# Fitting a nanobody to an acidic face of HicB

How does a binder grip a surface that is both oily and charged? On the antitoxin HicB from Cytophagales, a strand carrying a tryptophan lies beside a helix that mixes methionine with glutamates. A nanobody has to cover the nonpolar parts while offering partners to any polar groups it takes away from water.

The target sequence, which may be one domain of the protein: MQQATYRVLLRREPEGLYTAMVPSIPGCVTWGETIEEAIAMAREAAEGCLEVYAEKGISIMDDSETFEYSIYLPSTHLTNQAA

The starting nanobody: QVQLQESGGGLVQAGGSLRLSCAASGSISRIKIMGWYRQAPGKEREFVAGINSNGSAKYADSVKGRFTISRDNAKNTVYLQMNSLKPEDTAVYYCAVFLPGSVYSPPLRPEDAGYWGQGTQVTVSS

Co-folded model of the target and the binder:
Amino acid sequence: MQQATYRVLLRREPEGLYTAMVPSIPGCVTWGETIEEAIAMAREAAEGCLEVYAEKGISIMDDSETFEYSIYLPSTHLTNQAA
Amino acid sequence: QVQLQESGGGLVQAGGSLRLSCAASGSISRIKIMGWYRQAPGKEREFVAGINSNGSAKYADSVKGRFTISRDNAKNTVYLQMNSLKPEDTAVYYCAVFLPGSVYSPPLRPEDAGYWGQGTQVTVSS
């Protein structure tokens, strides 16, 4: 059976919870108390969202063609240093 | 097609406790996230607490450590235990449920709630 791939982004919050989002599925954001729970809750949310979008006739692309890259930006509080 | 019924509000002295209940009925199979909000006179409705289908809770800073959200999945009921109540907790408390597939679901913004209860008044006297 063919499977679709969706990336899950996790952020550890100051209070110790993990926010999970599925960027390719609009509105698909949830949370958990652990990384493992946050992933499980993201799966639950993704399955529910995709079911509803399918009922509405809305096409959702998966992440099979998604590329991820991180960029670094300097802090606005950088101190000057001699070369 | 979802009905929410709150109960448990009332008048209580500062430092006291109340327990709110909200039972969901109707087309409830897609309800995954439930929450409590409150609205004081002249203010916007604000988030109080939310709970996911696994029972993990999220709280507004103003109530953390004093309020506890819980749920009974068999009864499709969410509870809010409110301890150490303060006059500034006086508000109408609303139950809300969130459905998957709202364009901006979830979590926790009032505009993303799928259904609301009618509200229950909590009044905390000094």

All structures and outcomes here come from computation, and none from experiment. Numbering runs sequentially along each chain, with no antibody scheme. Every change is made in the nanobody, and each variant is built on and compared with the working design, the best so far.

## The loops around the target's W31 and E37

Would you expect S to R at position 53, S to K at 56 and P to S at 106 to destabilise the complex? Yes, it is predicted to be far less stable. The binder's S53 and S56 hydrogen-bond to the target's E44 and E37 respectively, and its P106 rests on the target's V29. The variant has no reliable pose. Positive charges look apt for an acidic site, but these long side chains may not fit where serines do.

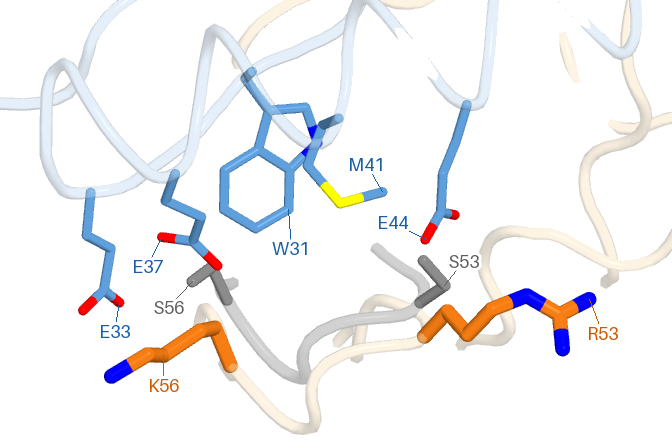
S to K at 56 and S to R at 53 near the target's W31, E37 and E44, with old side chains gray, new ones orange and target residues blue. Here and below, any dashes link polar atoms that lie close in one sampled model; only those that persist from model to model count as bonds in the text.

Should I worry that R to H at position 30, K to G at 32 and S to N at 56 might wreck binding? Yes, predicted binding is much worse. In CDR1, R30 forms salt bridges with the target's E51 and E55, while K32 lies against the target's E44. No trustworthy complex emerges, plausibly because both positive charges go as position 56 grows.

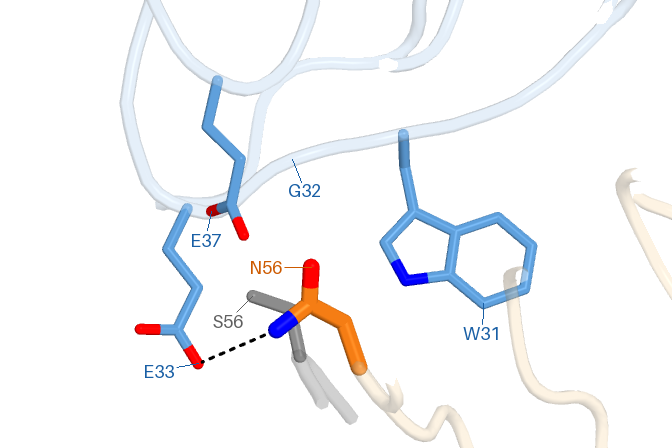
S to N at 56, with the target's W31, G32, E33 and E37.

Is binding worse or better with K to H at position 32, N to L at 52 and P to I at 106? Far worse, by prediction, with no dependable pose. N52 in CDR2 hydrogen-bonds to the target's E37 and W31 backbone while touching its M41. Leucine is similar in size but cannot make those bonds. That is a likely cost, though the other changes may contribute.

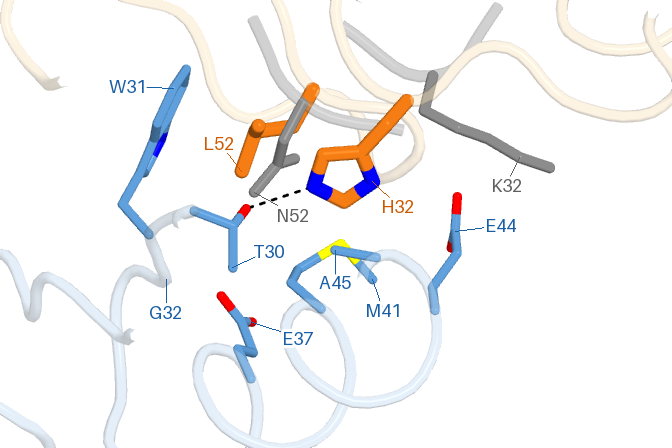
N to L at 52 and K to H at 32, with the target's W31, E37, M41 and E44.

Does the variant with S to T at position 56, P to Y at 100 and G to T at 101 retain less affinity? Yes, much less is predicted. In CDR3, P100 sits on the target's G48 and G101 grazes its C49, V52 and Y53. All the replacements are larger, so crowding could explain why the variant finds no clear placement.

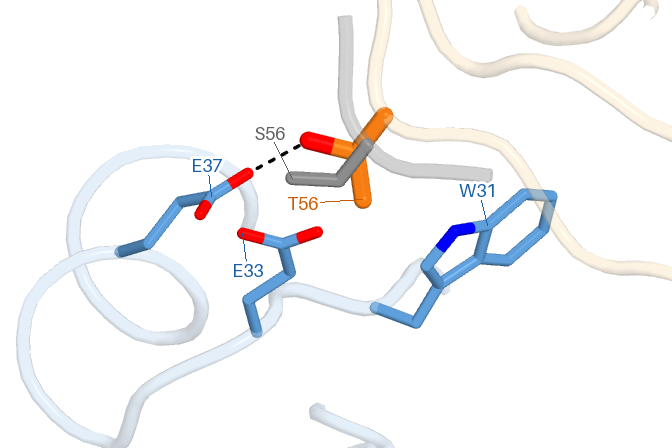
S to T at 56, beside the target's W31, E33 and E37.

Can I order N to K at position 54, P to E at 107 and L to F at 108 without worrying about losing binding? Yes, binding is predicted to improve, and this becomes the working design. The binder's K54 gives up asparagine's hydrogen bond to the target's E37 but still lies along E37 and M41, bringing positive charge to an acidic patch. F108 reaches the target's W31, which leucine does not, while position 107 has no steady contact either way. The charge, the added aromatic packing or both may help.

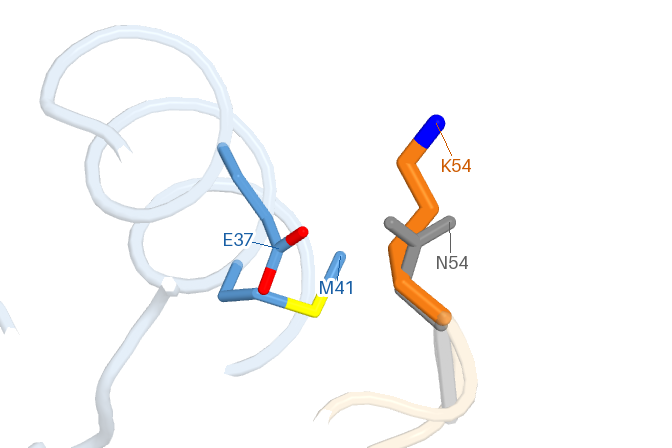
N to K at 54, against the target's E37 and M41.

## The target strand from V29 to W31

Would you expect I to E at position 33, S to K at 102 and Y to A at 104 to destabilise the complex? Yes, it is likely less stable. The binder's I33 covers the target's W31 and its Y104 covers V29, whereas the new glutamate and alanine only skim the strand. K102 loses serine's faint touch on the target's G27. The binder's S56 gains contact with W31, but K54 leaves the target's M41. Lost nonpolar packing seems the simplest explanation.

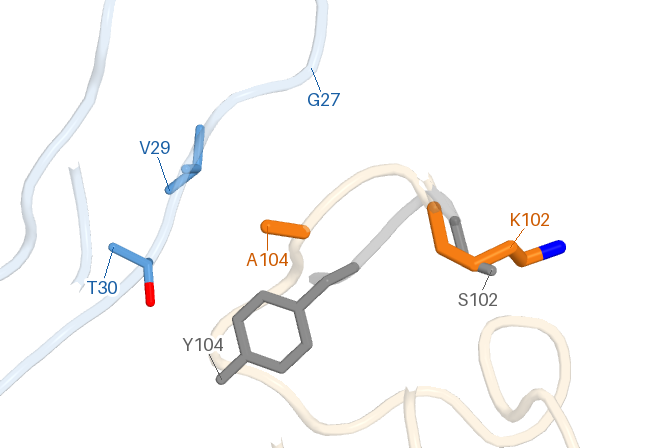
Y to A at 104 and S to K at 102 near the target's G27, V29 and T30, with the old binder laid onto the new pose.

Are I to V at position 51, Y to L at 104 and P to D at 106 cause for worry? Yes, binding is predicted to worsen. Position 51 stays marginal, and L104 only brushes the target's V29, which tyrosine packs against. D106 trades proline's light contact with the target's T19 for a salt bridge to R11, but it also approaches the target's E13. Repulsion and thinner packing may outweigh the new bridge.

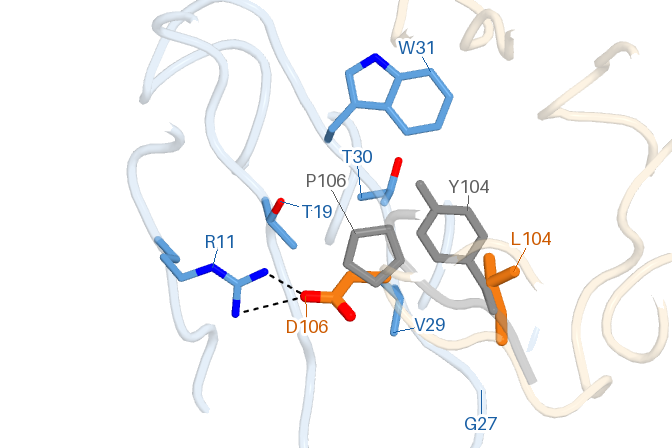
P to D at 106 and Y to L at 104, with the target's R11, T19 and V29.

Is binding worse or better with I to F at position 33, S to R at 53 and S to P at 56? Much worse in the model, which cannot place the binder with confidence. Phenylalanine may overfill the space beside the target's W31, and arginine again displaces a compact partner for its E44. Proline stiffens CDR2 and removes the hydroxyl that bonds to the target's E37.

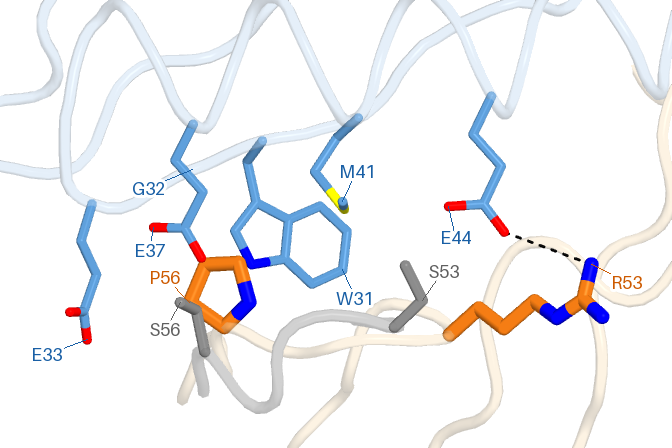
S to P at 56 and S to R at 53, near the target's E33, E37 and E44.

## Between the target's strand and helix

Does the variant with K to H at position 32, G to E at 50 and S to G at 56 retain less affinity? No, it is predicted to hold far more, and it becomes the working design. Where lysine simply lies on the target's E44, H32 hydrogen-bonds to T30 and E44 and packs against M41, E44 and A45, linking strand to helix. The binder's E50 hydrogen-bonds to the target's W31, which glycine hardly reaches. G56 gives up serine's bond to the target's E37.

The pose also shifts. The backbone of the binder's A57 now bonds to the target's E33, R30 moves from the target's E51 and E55 to E44 and E47, and P100 moves from G48 to E44. Histidine at 32 also appears in the poorly placed variant with L52, so its value probably depends on its surroundings.

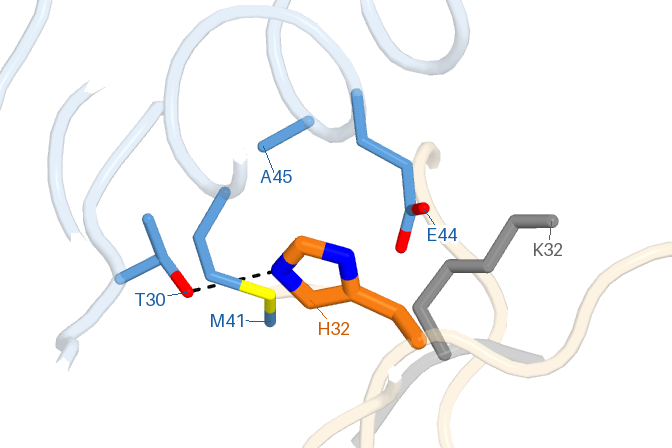
K to H at 32, among the target's T30, M41, E44 and A45.

Can I order K to N at position 54, G to S at 56 and F to L at 108 without risking binding? No, binding likely drops. These reversions give the binder's N54 and S56 hydrogen bonds to the target's E37, and S56 also bonds to E33. L108 packs on the target's V52 and K56, where phenylalanine only grazes K56. However, position 54 leaves the target's M41, and the binder loses its bonds from N52 to E37 and from A57 to E33. The new contacts may be displacing better ones.

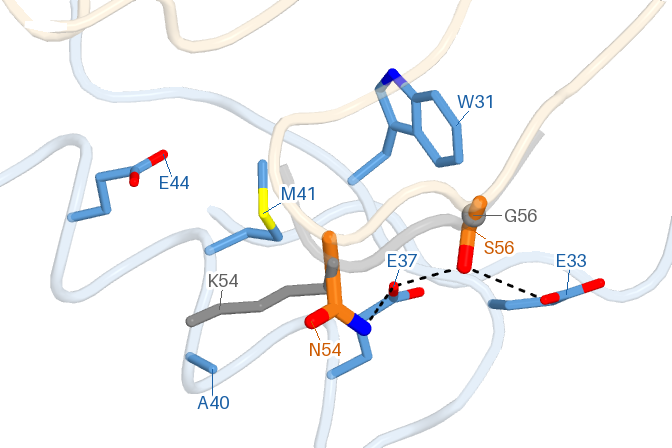
K to N at 54 and G to S at 56, with the target's W31, E33, E37 and M41.

Would you expect E to K at position 50, P to R at 100 and G to S at 101 to destabilise the complex? Yes, the predicted loss is large. The binder's K50 touches the target's W31 without glutamate's hydrogen bond. R100 adds a salt bridge to the target's E47 and a bond to the E44 backbone, and S101 settles on V52. Meanwhile the binder's R30 loses E44, perhaps because the arginines compete for one patch.

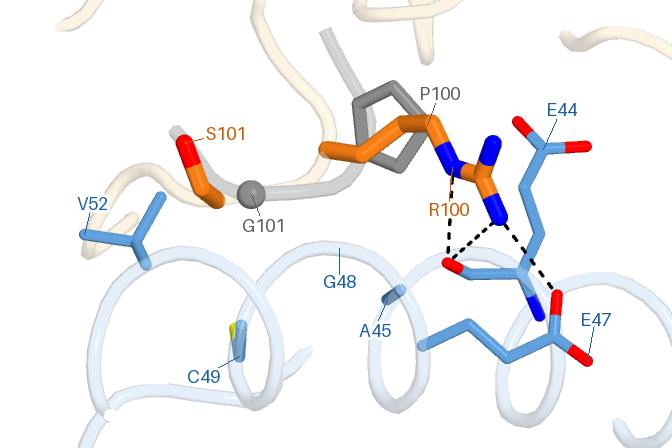
P to R at 100 and G to S at 101, along the target's E44, E47, G48 and V52.

Should I fear for binding with H to Y at position 32, G to S at 56 and F to L at 108? Yes, it is predicted to fall sharply, and no convincing pose remains. The changes at 56 and 108 still allow a pose when made with N54, which casts suspicion on tyrosine. Its longer ring may not fit histidine's niche between the target's T30 and E44.

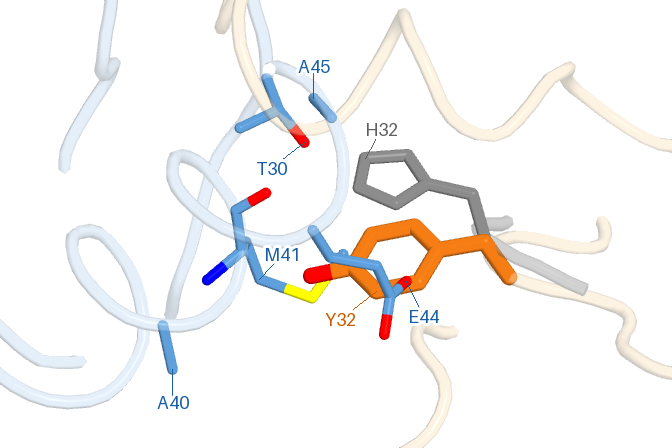
H to Y at 32 near the target's T30, M41 and E44, with the variant laid onto the earlier design's pose.

## Around the target's W31 ring

Is binding worse or better with I to L at position 31, I to G at 33 and E to V at 50? Worse, by prediction. The binder's position 31 scarcely meets the target's E44 in either form. G33 loses isoleucine's packing on the target's W31, and V50 touches that residue but cannot hydrogen-bond to it. The binder's F108 moves onto W31, apparently without making up the difference.

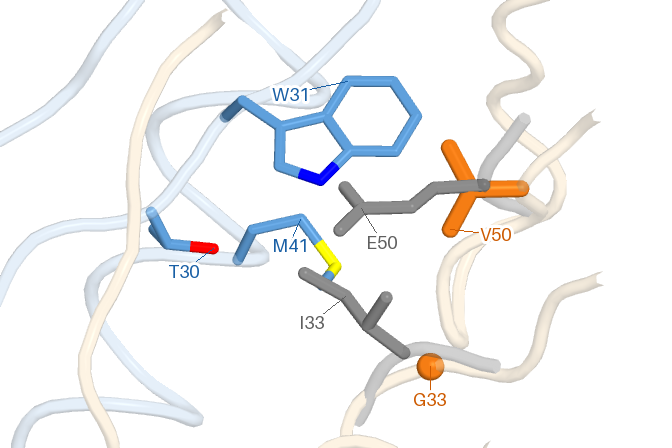
I to G at 33 and E to V at 50, with the target's T30, W31 and M41.

Does the variant with I to P at position 33, G to T at 56 and K to A at 58 retain less affinity? Yes, far less is expected, and its pose is unresolved. The binder's I33 and K58 both flank the target's W31, with K58 also lying on L17. Alanine lacks lysine's long hydrocarbon stem, while proline and threonine may distort their loops.

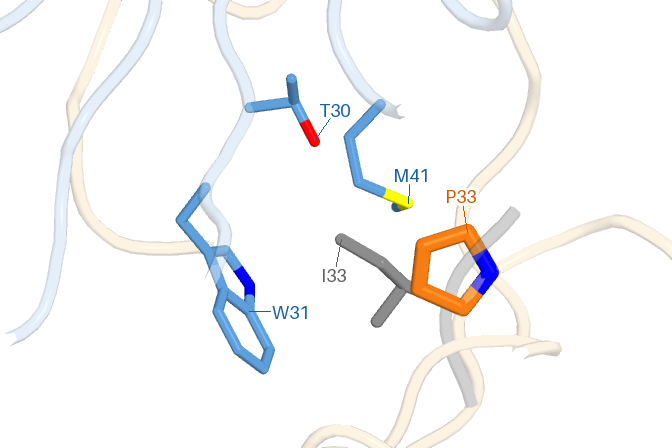
I to P at 33 near the target's T30, W31 and M41, with the variant laid onto the earlier design's pose.

## The helix glutamates and the rim

Can I order R to Y at position 30, I to L at 33 and S to L at 53 and count on keeping binding? No, the prediction is much poorer, with no credible pose. The binder gives up R30's salt bridges to the target's E44 and E47 and S53's hydrogen bond to E44, and the side chain against W31 is reshaped. Placing leucine beside a glutamate stripped of partners could be costly.

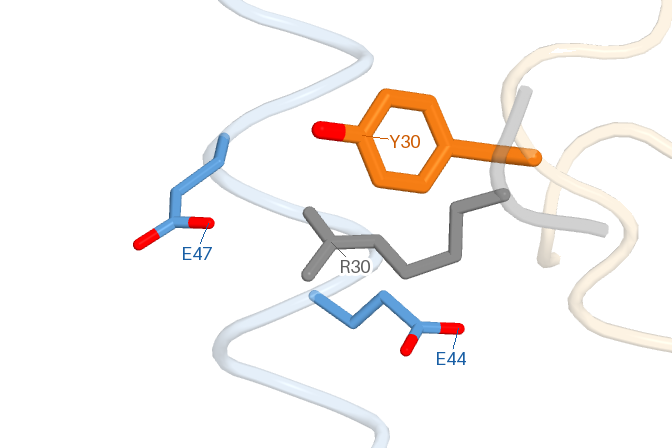
R to Y at 30 near the target's E44 and E47, with the variant laid onto the earlier design's pose.

Would you expect R to L at position 30, S to I at 105 and F to Y at 108 to destabilise the complex? No, stability likely stays about the same, and the working design is kept. The binder's L30 still lies on the target's E44, though the salt bridges vanish. I105 merely brushes the target's G27 and Y53, and Y108 has no steady contact. R30's charge therefore seems dispensable here, unless the other changes compensate.

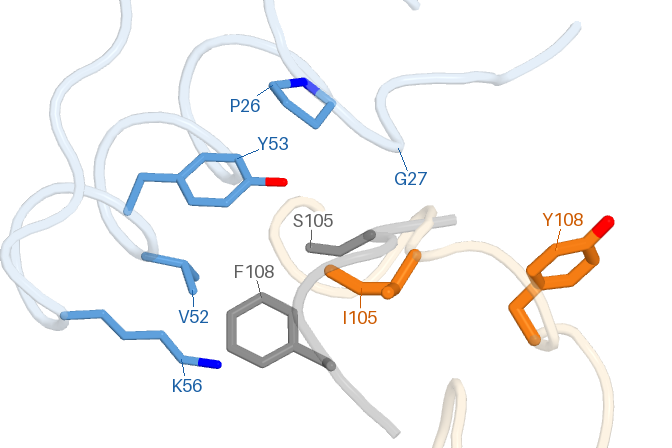
S to I at 105 and F to Y at 108, with the target's G27, Y53 and K56.

## The CDR2 edge and its neighbours

Should I worry about N to S at position 52, A to L at 57 and G to N at 101? Yes, modelled binding is far worse and the placement is uncertain. Serine may be too short to span the target's W31 and E37 as the binder's N52 does. A57 bonds to the target's E33 through its backbone, so leucine adds bulk with no obvious benefit, and N101 may crowd the target helix near G48.

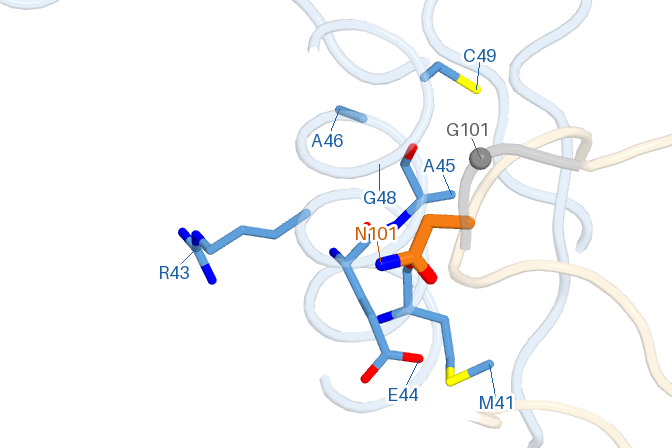
G to N at 101 near the target's A45, G48 and C49, with the variant laid onto the earlier design's pose.

Is binding worse or better with E to Y at position 50, G to I at 56 and K to L at 58? Far worse, as computed, with no settled pose. These changes replace the binder's glutamate bonded to the target's W31, its glycine beside E33 and E37, and its lysine across L17. Extra hydrophobic bulk probably cannot substitute for that fit.

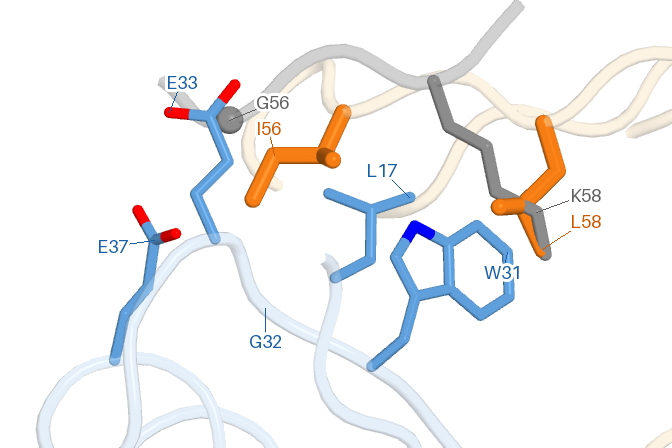
G to I at 56 and K to L at 58, with the target's L17, W31, E33 and E37.

## What the target wants

The best design differs from the start by H32, E50, K54, G56, E107 and F108. It is predicted to bind far better, with moderate confidence in the modelled interface.

Its sequence: QVQLQESGGGLVQAGGSLRLSCAASGSISRIHIMGWYRQAPGKEREFVAEINSKGGAKYADSVKGRFTISRDNAKNTVYLQMNSLKPEDTAVYYCAVFLPGSVYSPEFRPEDAGYWGQGTQVTVSS

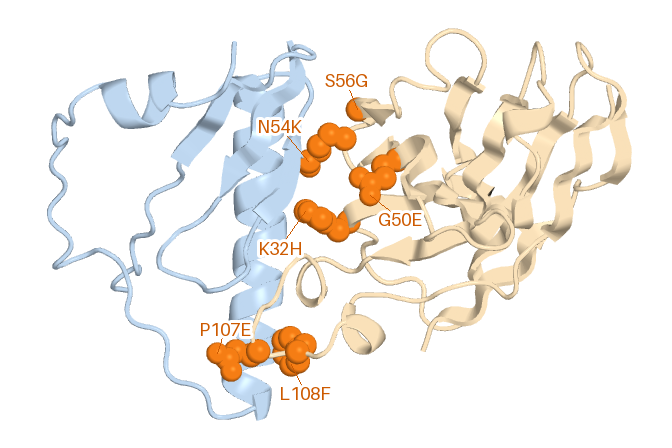
The whole final complex, with the target pale blue, the binder pale orange and side chains that differ from the start as orange spheres.

Because the changes come in groups, preferences at single positions are inferences. The predictions favor surrounding the target's W31 with well-fitted binder side chains: a branched nonpolar I33, a hydrogen-bond acceptor in E50, the amide of N52 and the long stem of K58. Beside them, the aromatic Y104 covers the target's V29.

Toward the helix, they favor a compact polar ring, H32, between the target's T30 and E44, a small hydroxyl at 53 for E44, and K54 along E37 and M41. Glycine at 56 accompanies a backbone bond from the binder's A57 to the target's E33. Binder positions 30, 105 and 108 look more tolerant.

The predictions argue against anything larger than serine at 53 or 56, bulkier residues at 100 and 101, and the loss of packing at 33 or 104. On this acidic site, added positive charge appears useful only where it fits without displacing the contacts already there.